User: A tyrosine flanked by acidic residues marks this site on the tellurite resistance protein TerB. How does my antibody Fv meet it?

Target: MEDTDLVASLIPAIEQQLESPETPFVKKTYERLMKDEETDEEDVLYMMAICLADESNRMFIDKRDFDIARYKELLDALPEIPQG

Starting Fv: VH: EVQLLESGGGLVQPGGSLRLSCAASGFTFSKNTMSWVRQAPGKGLEWVSSILAMMGKTYYADSVKGRFTISRDNSKNTLYLQMNSLRAEDTAVYYCARFTKKSNNDPKFSNVWGQGTTVTVSS VL: QAVLTQPASLSASPGASASLTCTLRSGLNVGGYHIYWYQQKPGSPPQYLLRYKSDSNKQQGSGVPSRFSGSKDASANAGILLISGLQSEDEADYYCMITHDMKYVFGGGTKLTVL

Computed backbone of the complex, before any changes:
């Protein structure tokens, strides 16, 4: 039986965004959170994936295009987690 | 200086329960993902479970899901593994471990294993 | 299908080199993974050797001699542990590990025998 974590499944997309010149704010968020040398990278990536999942879900619920500005706002608020 | 010390292993009958503990020192426990890994006699390493630091999200190997529960008490720097409905195939040395992708050379961010605690499930 | 595959055994002579492979299953690309390597001697816990993702993103374990190094073979979809200048104390079991879907996955291990 496959145990699927939908948020974790978005981590590869976060990693692609870290290398993309079109999403520089993703790398900035990653570097900001990683400045705490004690913070686990796995927690950082998971928190960022929560933000991506939240905006992706809103896109479908609200029947609109992906909102990059909202996505950036969610990332900027980390480590505060989106409330849904 | 970074240390992980497991305890709580022992002999238990099939269907029984056991709780393992792992005392951590030398690093900020509350900010680190922690894992349990086991090794059956004469066999390889098998990851059992992990718990993330900030989110508390838990992950389990399929072989233990529904029977084992990983938890942590950050105020005591202690990782736990509650093992229920134990089976003969759960017989193994259980290691507490920290796996990290940090690039810095500070030893407190290195990969660390405990010495292990032995669980024997036998009639 | 196993996520990671390692040969069960490998033999090499003292002073020679051994190249231990850790092959990812089809559908996974080794280039995107950190490959962790551990050494285990009988009766002891595993010991961390090194981690390799790329030449600019790697880590040697504390006290691990530089004759242990990591690399990748993209055409074989495999992580590689190279041990040069083999010594008798290098005879051990060697495990690779990756993180996949937030779970940790070990290879089956390779028993290295030094003749």
């Amino acid at each position: 039986m496959e145990d699927t974590d939908l948020v974790a499944s978005l981590i590869p997309a976060i990693e692609q965004q870290l290398e993309s010149p079109e999403t520089p704010f993703v790398k900035k968020t990653y570097e900001r959170l990683m400045k705490d040398e004690e913070t686990d990278e796995e927690d950082v990536l998971y928190m960022m994936a929560i933000c991506l999942a939240d905006e992706s879900n809103r896109m479908f619920i609200d029947k609109r295009d992906f909102d990059i500005a909202r996505y950036k706002e969610l990332l900027d608020a980390l480590p505060e987690i989106p409330q849904g | 200086e970074v240390q992980l010390l497991e305890s709580g292993g022992g002999l238990v009958q099939p269907g029984g329960s056991l709780r393992l503990s792992c005392a951590a020192s030398g690093f900020t426990f509350s900010k680190n993902t922690m894992s349990w890994v086991r090794q059956a006699p004469g066999k390889g390493l098998e990851w059992v479970s992990s718990i993330l630091a900030m989110m508390g999200k838990t992950y389990y190997a399929d072989s233990v899901k529904g029977r084992f529960t990983i938890s942590r008490d950050n105020s005591k720097n202690t990782l736990y593994l509650q093992m229920n409905s134990l089976r003969a195939e759960d017989t193994a040395v259980y290691y507490c471990a920290r796996f990290t992708k940090k690039s810095n050379n500070d030893p407190k961010f290195s990969n660390v294993w405990g010495q292990g605690t032995t669980v024997t499930v036998s009639s | 299908q196993a996520v990671l595959t390692q040969p069960a055994s490998l033999s090499a002579s003292p002073g020679a080199s051994a190249s231990l492979t850790c092959t990812l299953r089809s559908g996974l690309n080794v280039g995107g993974y950190h490959i962790y390597w551990y050494q285990q001697k009988p009766g002891s816990p595993p010991q961390y050797l090194l981690r390799y993702k790329s030449d600019s993103n790697k880590q040697q374990g504390s006290g691990v001699p530089s004759r242990f190094s990591g690399s990748k073979d993209a055409s074989a979809n495999a992580g590689i542990l190279l041990i040069s200048g083999l010594q008798s104390e290098d005879e051990a079991d060697y495990y690779c590990m990756i993180t996949h879907d937030m779970k940790y996955v070990f290879g089956g291990g390779t028993k290295l025998t030094v003749l």

Model: That tyrosine, target Y46, lies against heavy-chain L52 and K57, while several binder lysines pair with target carboxylates. Numbering is sequential along each chain. All structures and outcomes here come from computation, not measurement. Each round is compared with the incumbent, the best design so far.

User: Evaluate heavy-chain M54K + light-chain D101N: better binder, worse binder, or equivalent?

Model: A better binder, as predicted, and the new incumbent. Heavy-chain K54, in CDR-H2, keeps methionine's backbone hydrogen bond to target D43 and its packing against D43 and M47. Light-chain N101, in CDR-L3, grazes target P12, whereas aspartate had no stable partner. Both substitutions raise the net charge, which may suit this acidic surface, but neither earns separate credit.

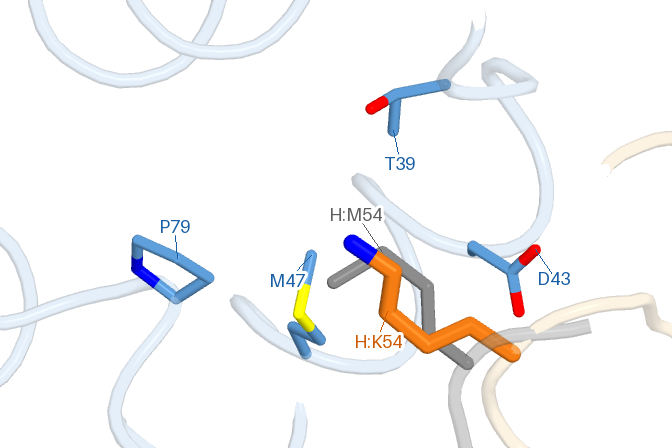
Heavy-chain M54K near target D43 and M47, with the old side chain gray, the new orange and target residues blue. Throughout, dashed lines are the polar contacts of just the one model drawn; the text follows the consensus of the predictions, so the two can differ.

User: True or false: heavy-chain K101H + K102S strengthens binding.

Model: False; predicted binding weakens, so the incumbent stays. In CDR-H3, K101 formed salt bridges with target E41 and E42, and K102 hydrogen-bonded to the target backbone at M34, D36, E37 and T39. The variant cannot be placed reliably, so blaming the lost lysine contacts is an inference.

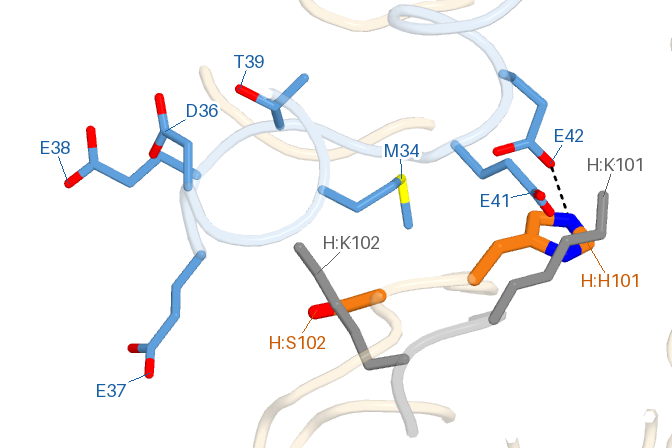
Heavy-chain K101H + K102S with target M34, E37, E41 and E42.

User: True or false: with heavy-chain T33K, the Fv no longer binds as well as the incumbent.

Model: False; it is predicted to bind about as well, and threonine stays. This CDR-H1 position keeps its backbone hydrogen bond to target D40, trading a second bond there for packing and a salt bridge with E42. Heavy-chain L52 loses contact with target E42, perhaps offsetting the gain.

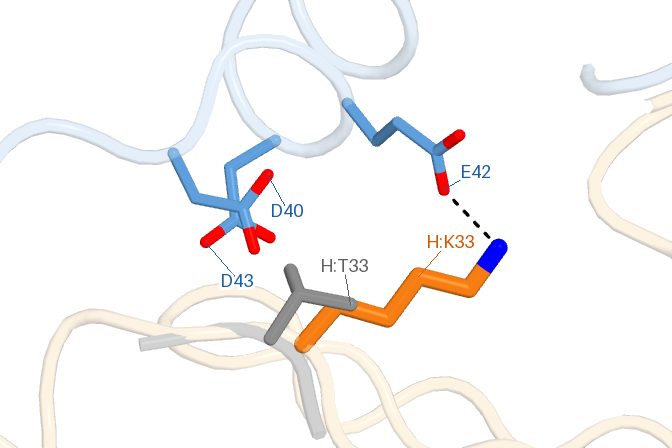
Heavy-chain T33K beside target D40, E42 and D43.

User: Can you tell me whether heavy-chain L52I + Y59D + N104I damages the interface?

Model: Yes, binding is expected to suffer, and none is kept. L52 rested against target E42 and Y46, Y59 skimmed target D5, A8 and Y46, and N104 brushed target E37. No dependable arrangement emerges for the variant. Aspartate near target D5 could be repelled, but the three effects are entangled.

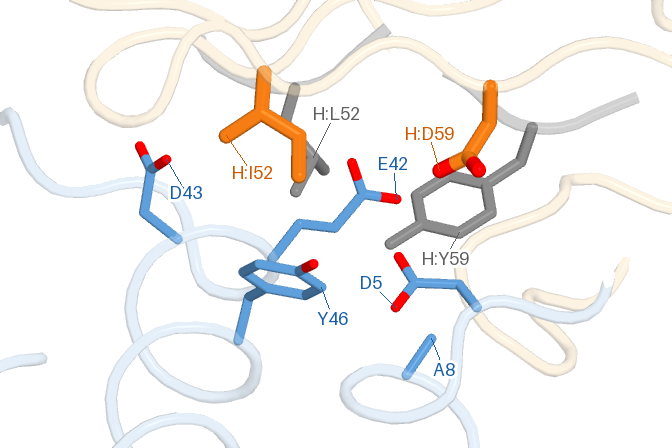
Heavy-chain L52I + Y59D near target D5, E42 and Y46.

User: Is heavy-chain K31R + A53H better, worse, or equivalent?

Model: Worse in the prediction, so both are dropped. K31 paired with target E38, and the backbone of A53 hydrogen-bonded to target D43. Histidine might crowd that close approach, but the new geometry is too uncertain to tell.

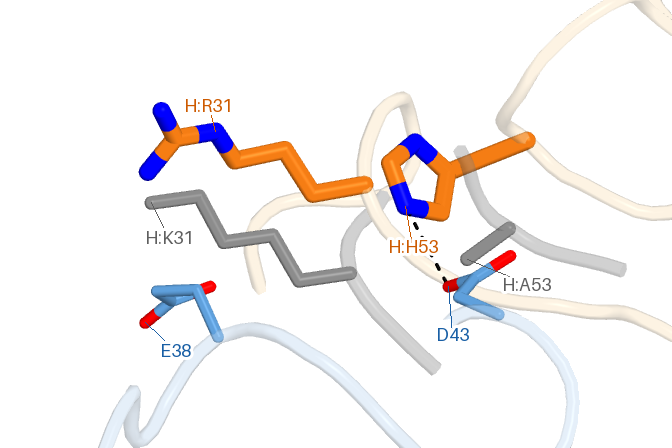
Heavy-chain K31R + A53H with target E38 and D43.

User: True or false: heavy-chain T33F + heavy-chain Y59F + light-chain K53R strengthens binding.

Model: True, modelled binding improves, and all three carry forward. Heavy-chain F33 gives up threonine's side-chain bond to target D40, keeps the backbone one and leans on E42. Heavy-chain F59 settles against target Y46. Light-chain R53, in CDR-L2, adds packing to the existing salt bridge with target E19. The Fv also shifts, bringing heavy-chain K102 to target E15 and E41, so the gain belongs to the set.

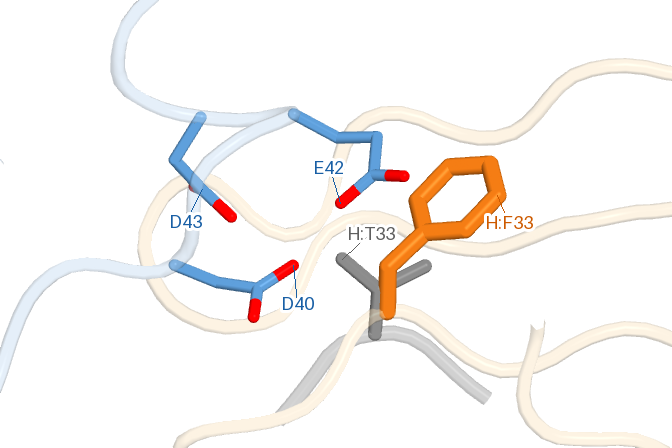
Heavy-chain T33F beside target D40, E42 and D43.

User: True or false: with heavy-chain F59Y, binding falls short of the incumbent's.

Model: True, it is predicted to bind far less well, so F59 stays. The restored hydroxyl hydrogen-bonds to target D5, and the ring packs there instead of on Y46. Heavy-chain K57 loses its salt bridge to target D5, and heavy-chain K102 its links to target E15 and E41. One new hydrogen bond apparently disrupts a better arrangement.

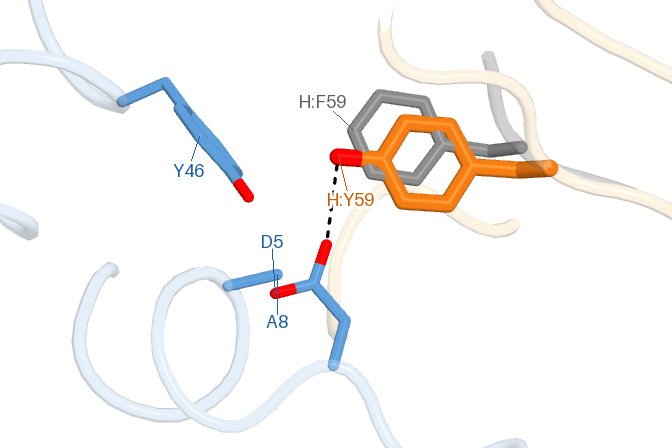
Heavy-chain F59Y among target D5, A8 and Y46.

User: Would heavy-chain L52I alone damage the interface?

Model: Yes, predicted binding suffers badly, and leucine stays. Leucine touches target E42, D43 and Y46; isoleucine reaches only Y46. Branching nearer the backbone may unsettle the loop, since heavy-chain M55 also loses its backbone hydrogen bond to target D43.

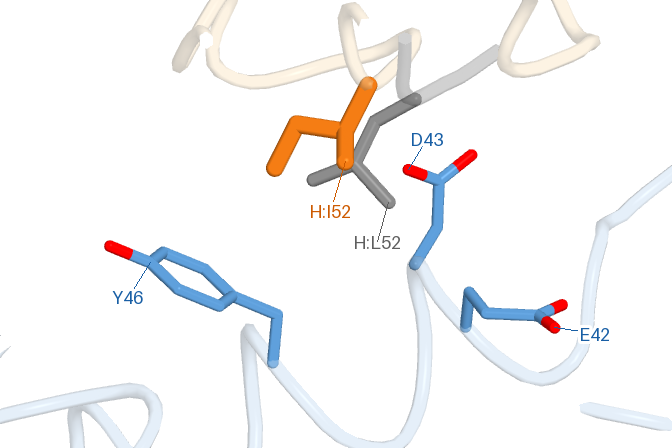
Heavy-chain L52I with target E42, D43 and Y46.

User: Evaluate heavy-chain S103Y: better, worse, or equivalent?

Model: A far better binder by prediction, and it becomes the incumbent. Serine made no lasting contact. Tyrosine extends from CDR-H3 across target E15, L18, E19, Y30 and E41, hydrogen-bonding to E19 and, through its backbone, to E41. Light-chain R53 also gains a salt bridge to target E15. A ring with a polar tip plausibly suits this hydrophobic patch rimmed with acids.

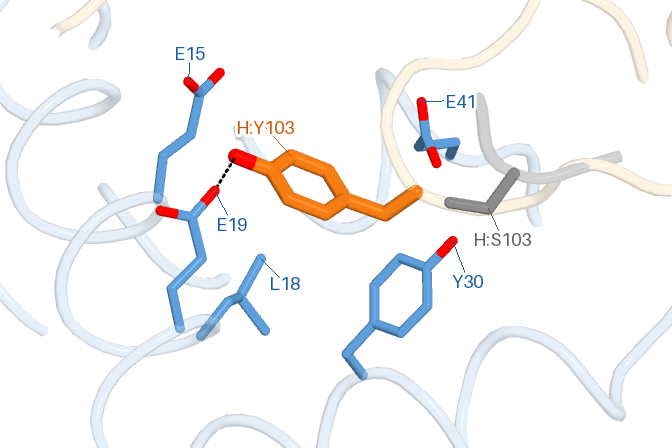
Heavy-chain S103Y near target E19 and Y30, with the old binder overlaid on the new pose.

User: True or false: light-chain N101D strengthens binding.

Model: False; computed binding is essentially unchanged, and asparagine stays. Both similarly shaped side chains lie against target A8 and S9, suggesting that charge here matters little in this design.

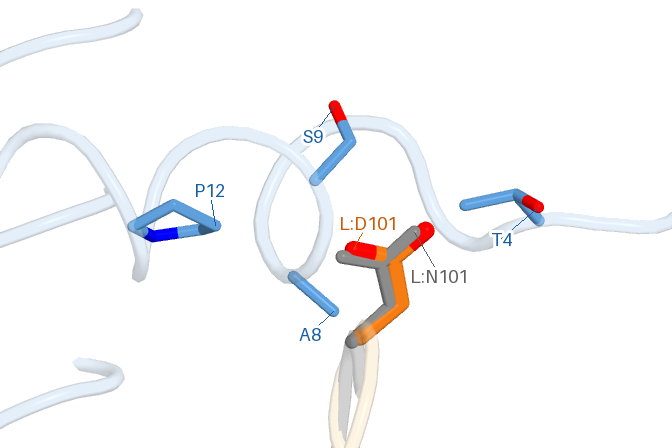
Light-chain N101D beside target A8 and S9.

User: True or false: with heavy-chain K54N + heavy-chain N104L + light-chain N101S, the Fv binds less well.

Model: False; it is modelled as binding about equally, and the incumbent stands. Heavy-chain N54 preserves the backbone bond to target D43. Heavy-chain L104 loses the backbone bond to target E41 and only grazes M34, where asparagine packed. Light-chain S101 trades contact with target S9 for a hydrogen bond to the A8 backbone. Gains and losses may cancel.

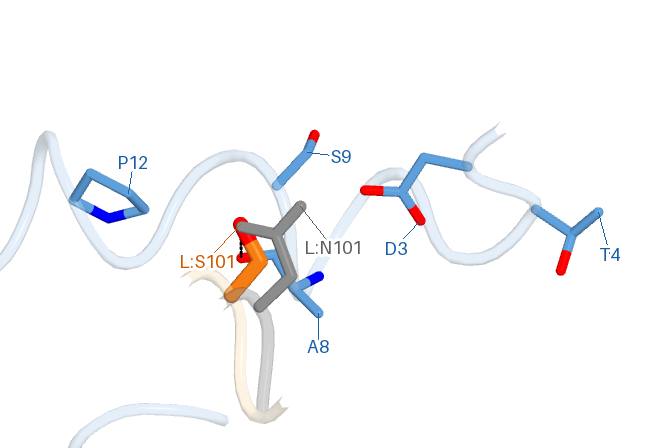
Light-chain N101S near target A8, S9 and P12.

User: Could you say whether heavy-chain N32Y + Y103H harms the interface?

Model: Yes, binding is expected to suffer greatly, and neither is kept. Heavy-chain position 32 only skims target D40 either way. H103 still meets target E15, L18 and Y30 and bonds to E41, but misses E19. The smaller ring is the likelier cause, though the pair leaves that unproven.

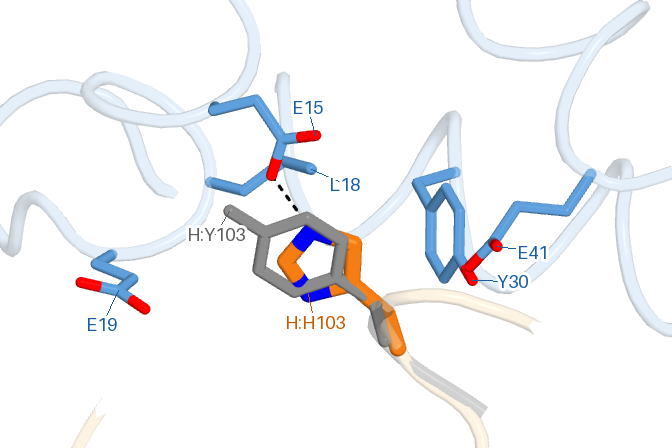
Heavy-chain Y103H among target E15, L18, E19, Y30 and E41.

User: How does heavy-chain Y103R rate: better, worse, or equivalent?

Model: Worse, the prediction says, so tyrosine stays. Of tyrosine's partners, arginine retains only target Y30. Positive charge seems a poor replacement for the ring's fit, even among glutamates.

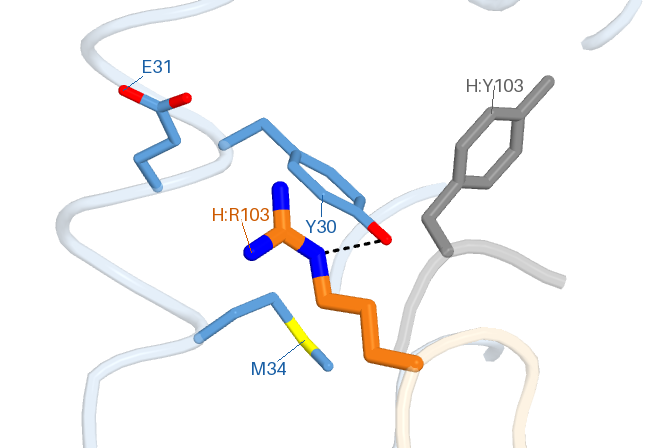
Heavy-chain Y103R near target Y30, E31 and M34, with the old binder overlaid on the new pose.

User: True or false: heavy-chain K101R + heavy-chain Y103K + light-chain R53K strengthens binding.

Model: False; predicted binding gets much weaker, and all are dropped. Heavy-chain R101 pairs with target E15 and E41 instead of D40 and E42. Heavy-chain K103 holds none of tyrosine's contacts, and light-chain K53 keeps target E15 but releases E19. Vacating the tyrosine's patch probably contributes, although no substitution is isolated.

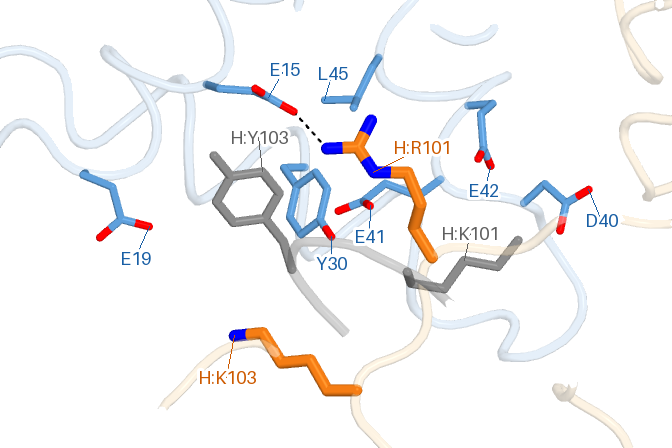
Heavy-chain K101R + Y103K with target E15, Y30, E41 and E42.

User: True or false: with heavy-chain N32H, binding no longer matches the incumbent's.

Model: False; predicted binding holds, and asparagine stays. Either residue merely brushes target D40, consistent with a peripheral position.

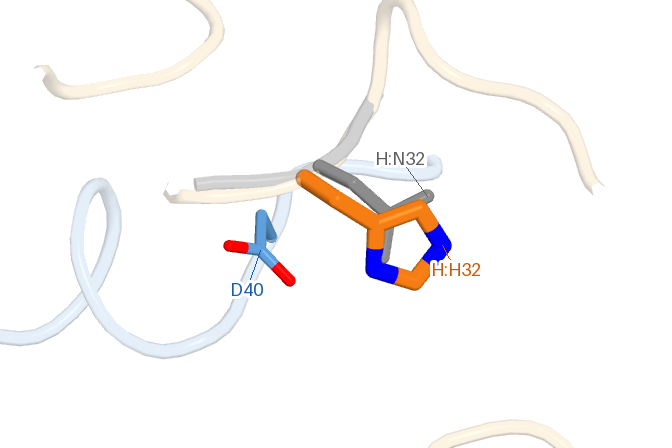
Heavy-chain N32H beside target D40.

User: Which design is best overall?

Model: The incumbent, with heavy-chain T33F + M54K + Y59F + S103Y and light-chain K53R + D101N. Its interface is confidently modelled, and it is predicted to bind far better than the start.

Final Fv: VH: EVQLLESGGGLVQPGGSLRLSCAASGFTFSKNFMSWVRQAPGKGLEWVSSILAKMGKTFYADSVKGRFTISRDNSKNTLYLQMNSLRAEDTAVYYCARFTKKYNNDPKFSNVWGQGTTVTVSS VL: QAVLTQPASLSASPGASASLTCTLRSGLNVGGYHIYWYQQKPGSPPQYLLRYRSDSNKQQGSGVPSRFSGSKDASANAGILLISGLQSEDEADYYCMITHNMKYVFGGGTKLTVL

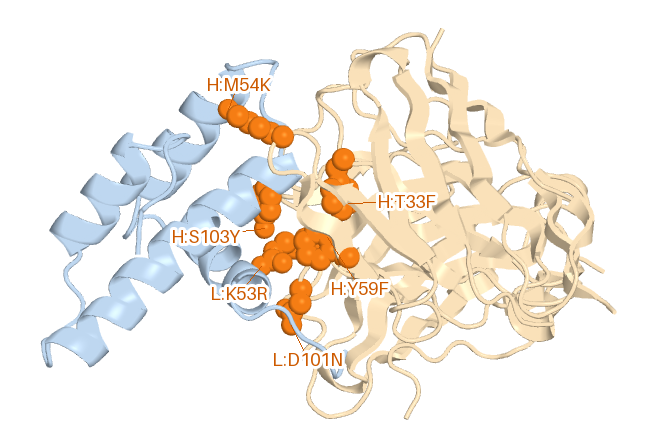
The final complex, target pale blue and binder pale orange, with side chains that differ from the start as orange spheres.

User: What does this target want from a binder?

Model: The predictions favor well-fitted hydrophobic and aromatic side chains amid positive charge. On the heavy chain, that means Y103 over target L18, E19 and Y30, with L52 and F59 against target Y46. Backbone hydrogen bonds join heavy-chain position 33 to target D40, and heavy-chain positions 53 to 55 to target D43. Heavy-chain K57, K101 and K102 and light-chain R53 pair with the target's acids.

Light-chain position 101 appears tolerant of small polar residues. On the heavy chain, the predictions disfavor isoleucine at 52, restoring the hydroxyl at 59, exchanging Y103 for a basic residue, and removing K101 and K102 together.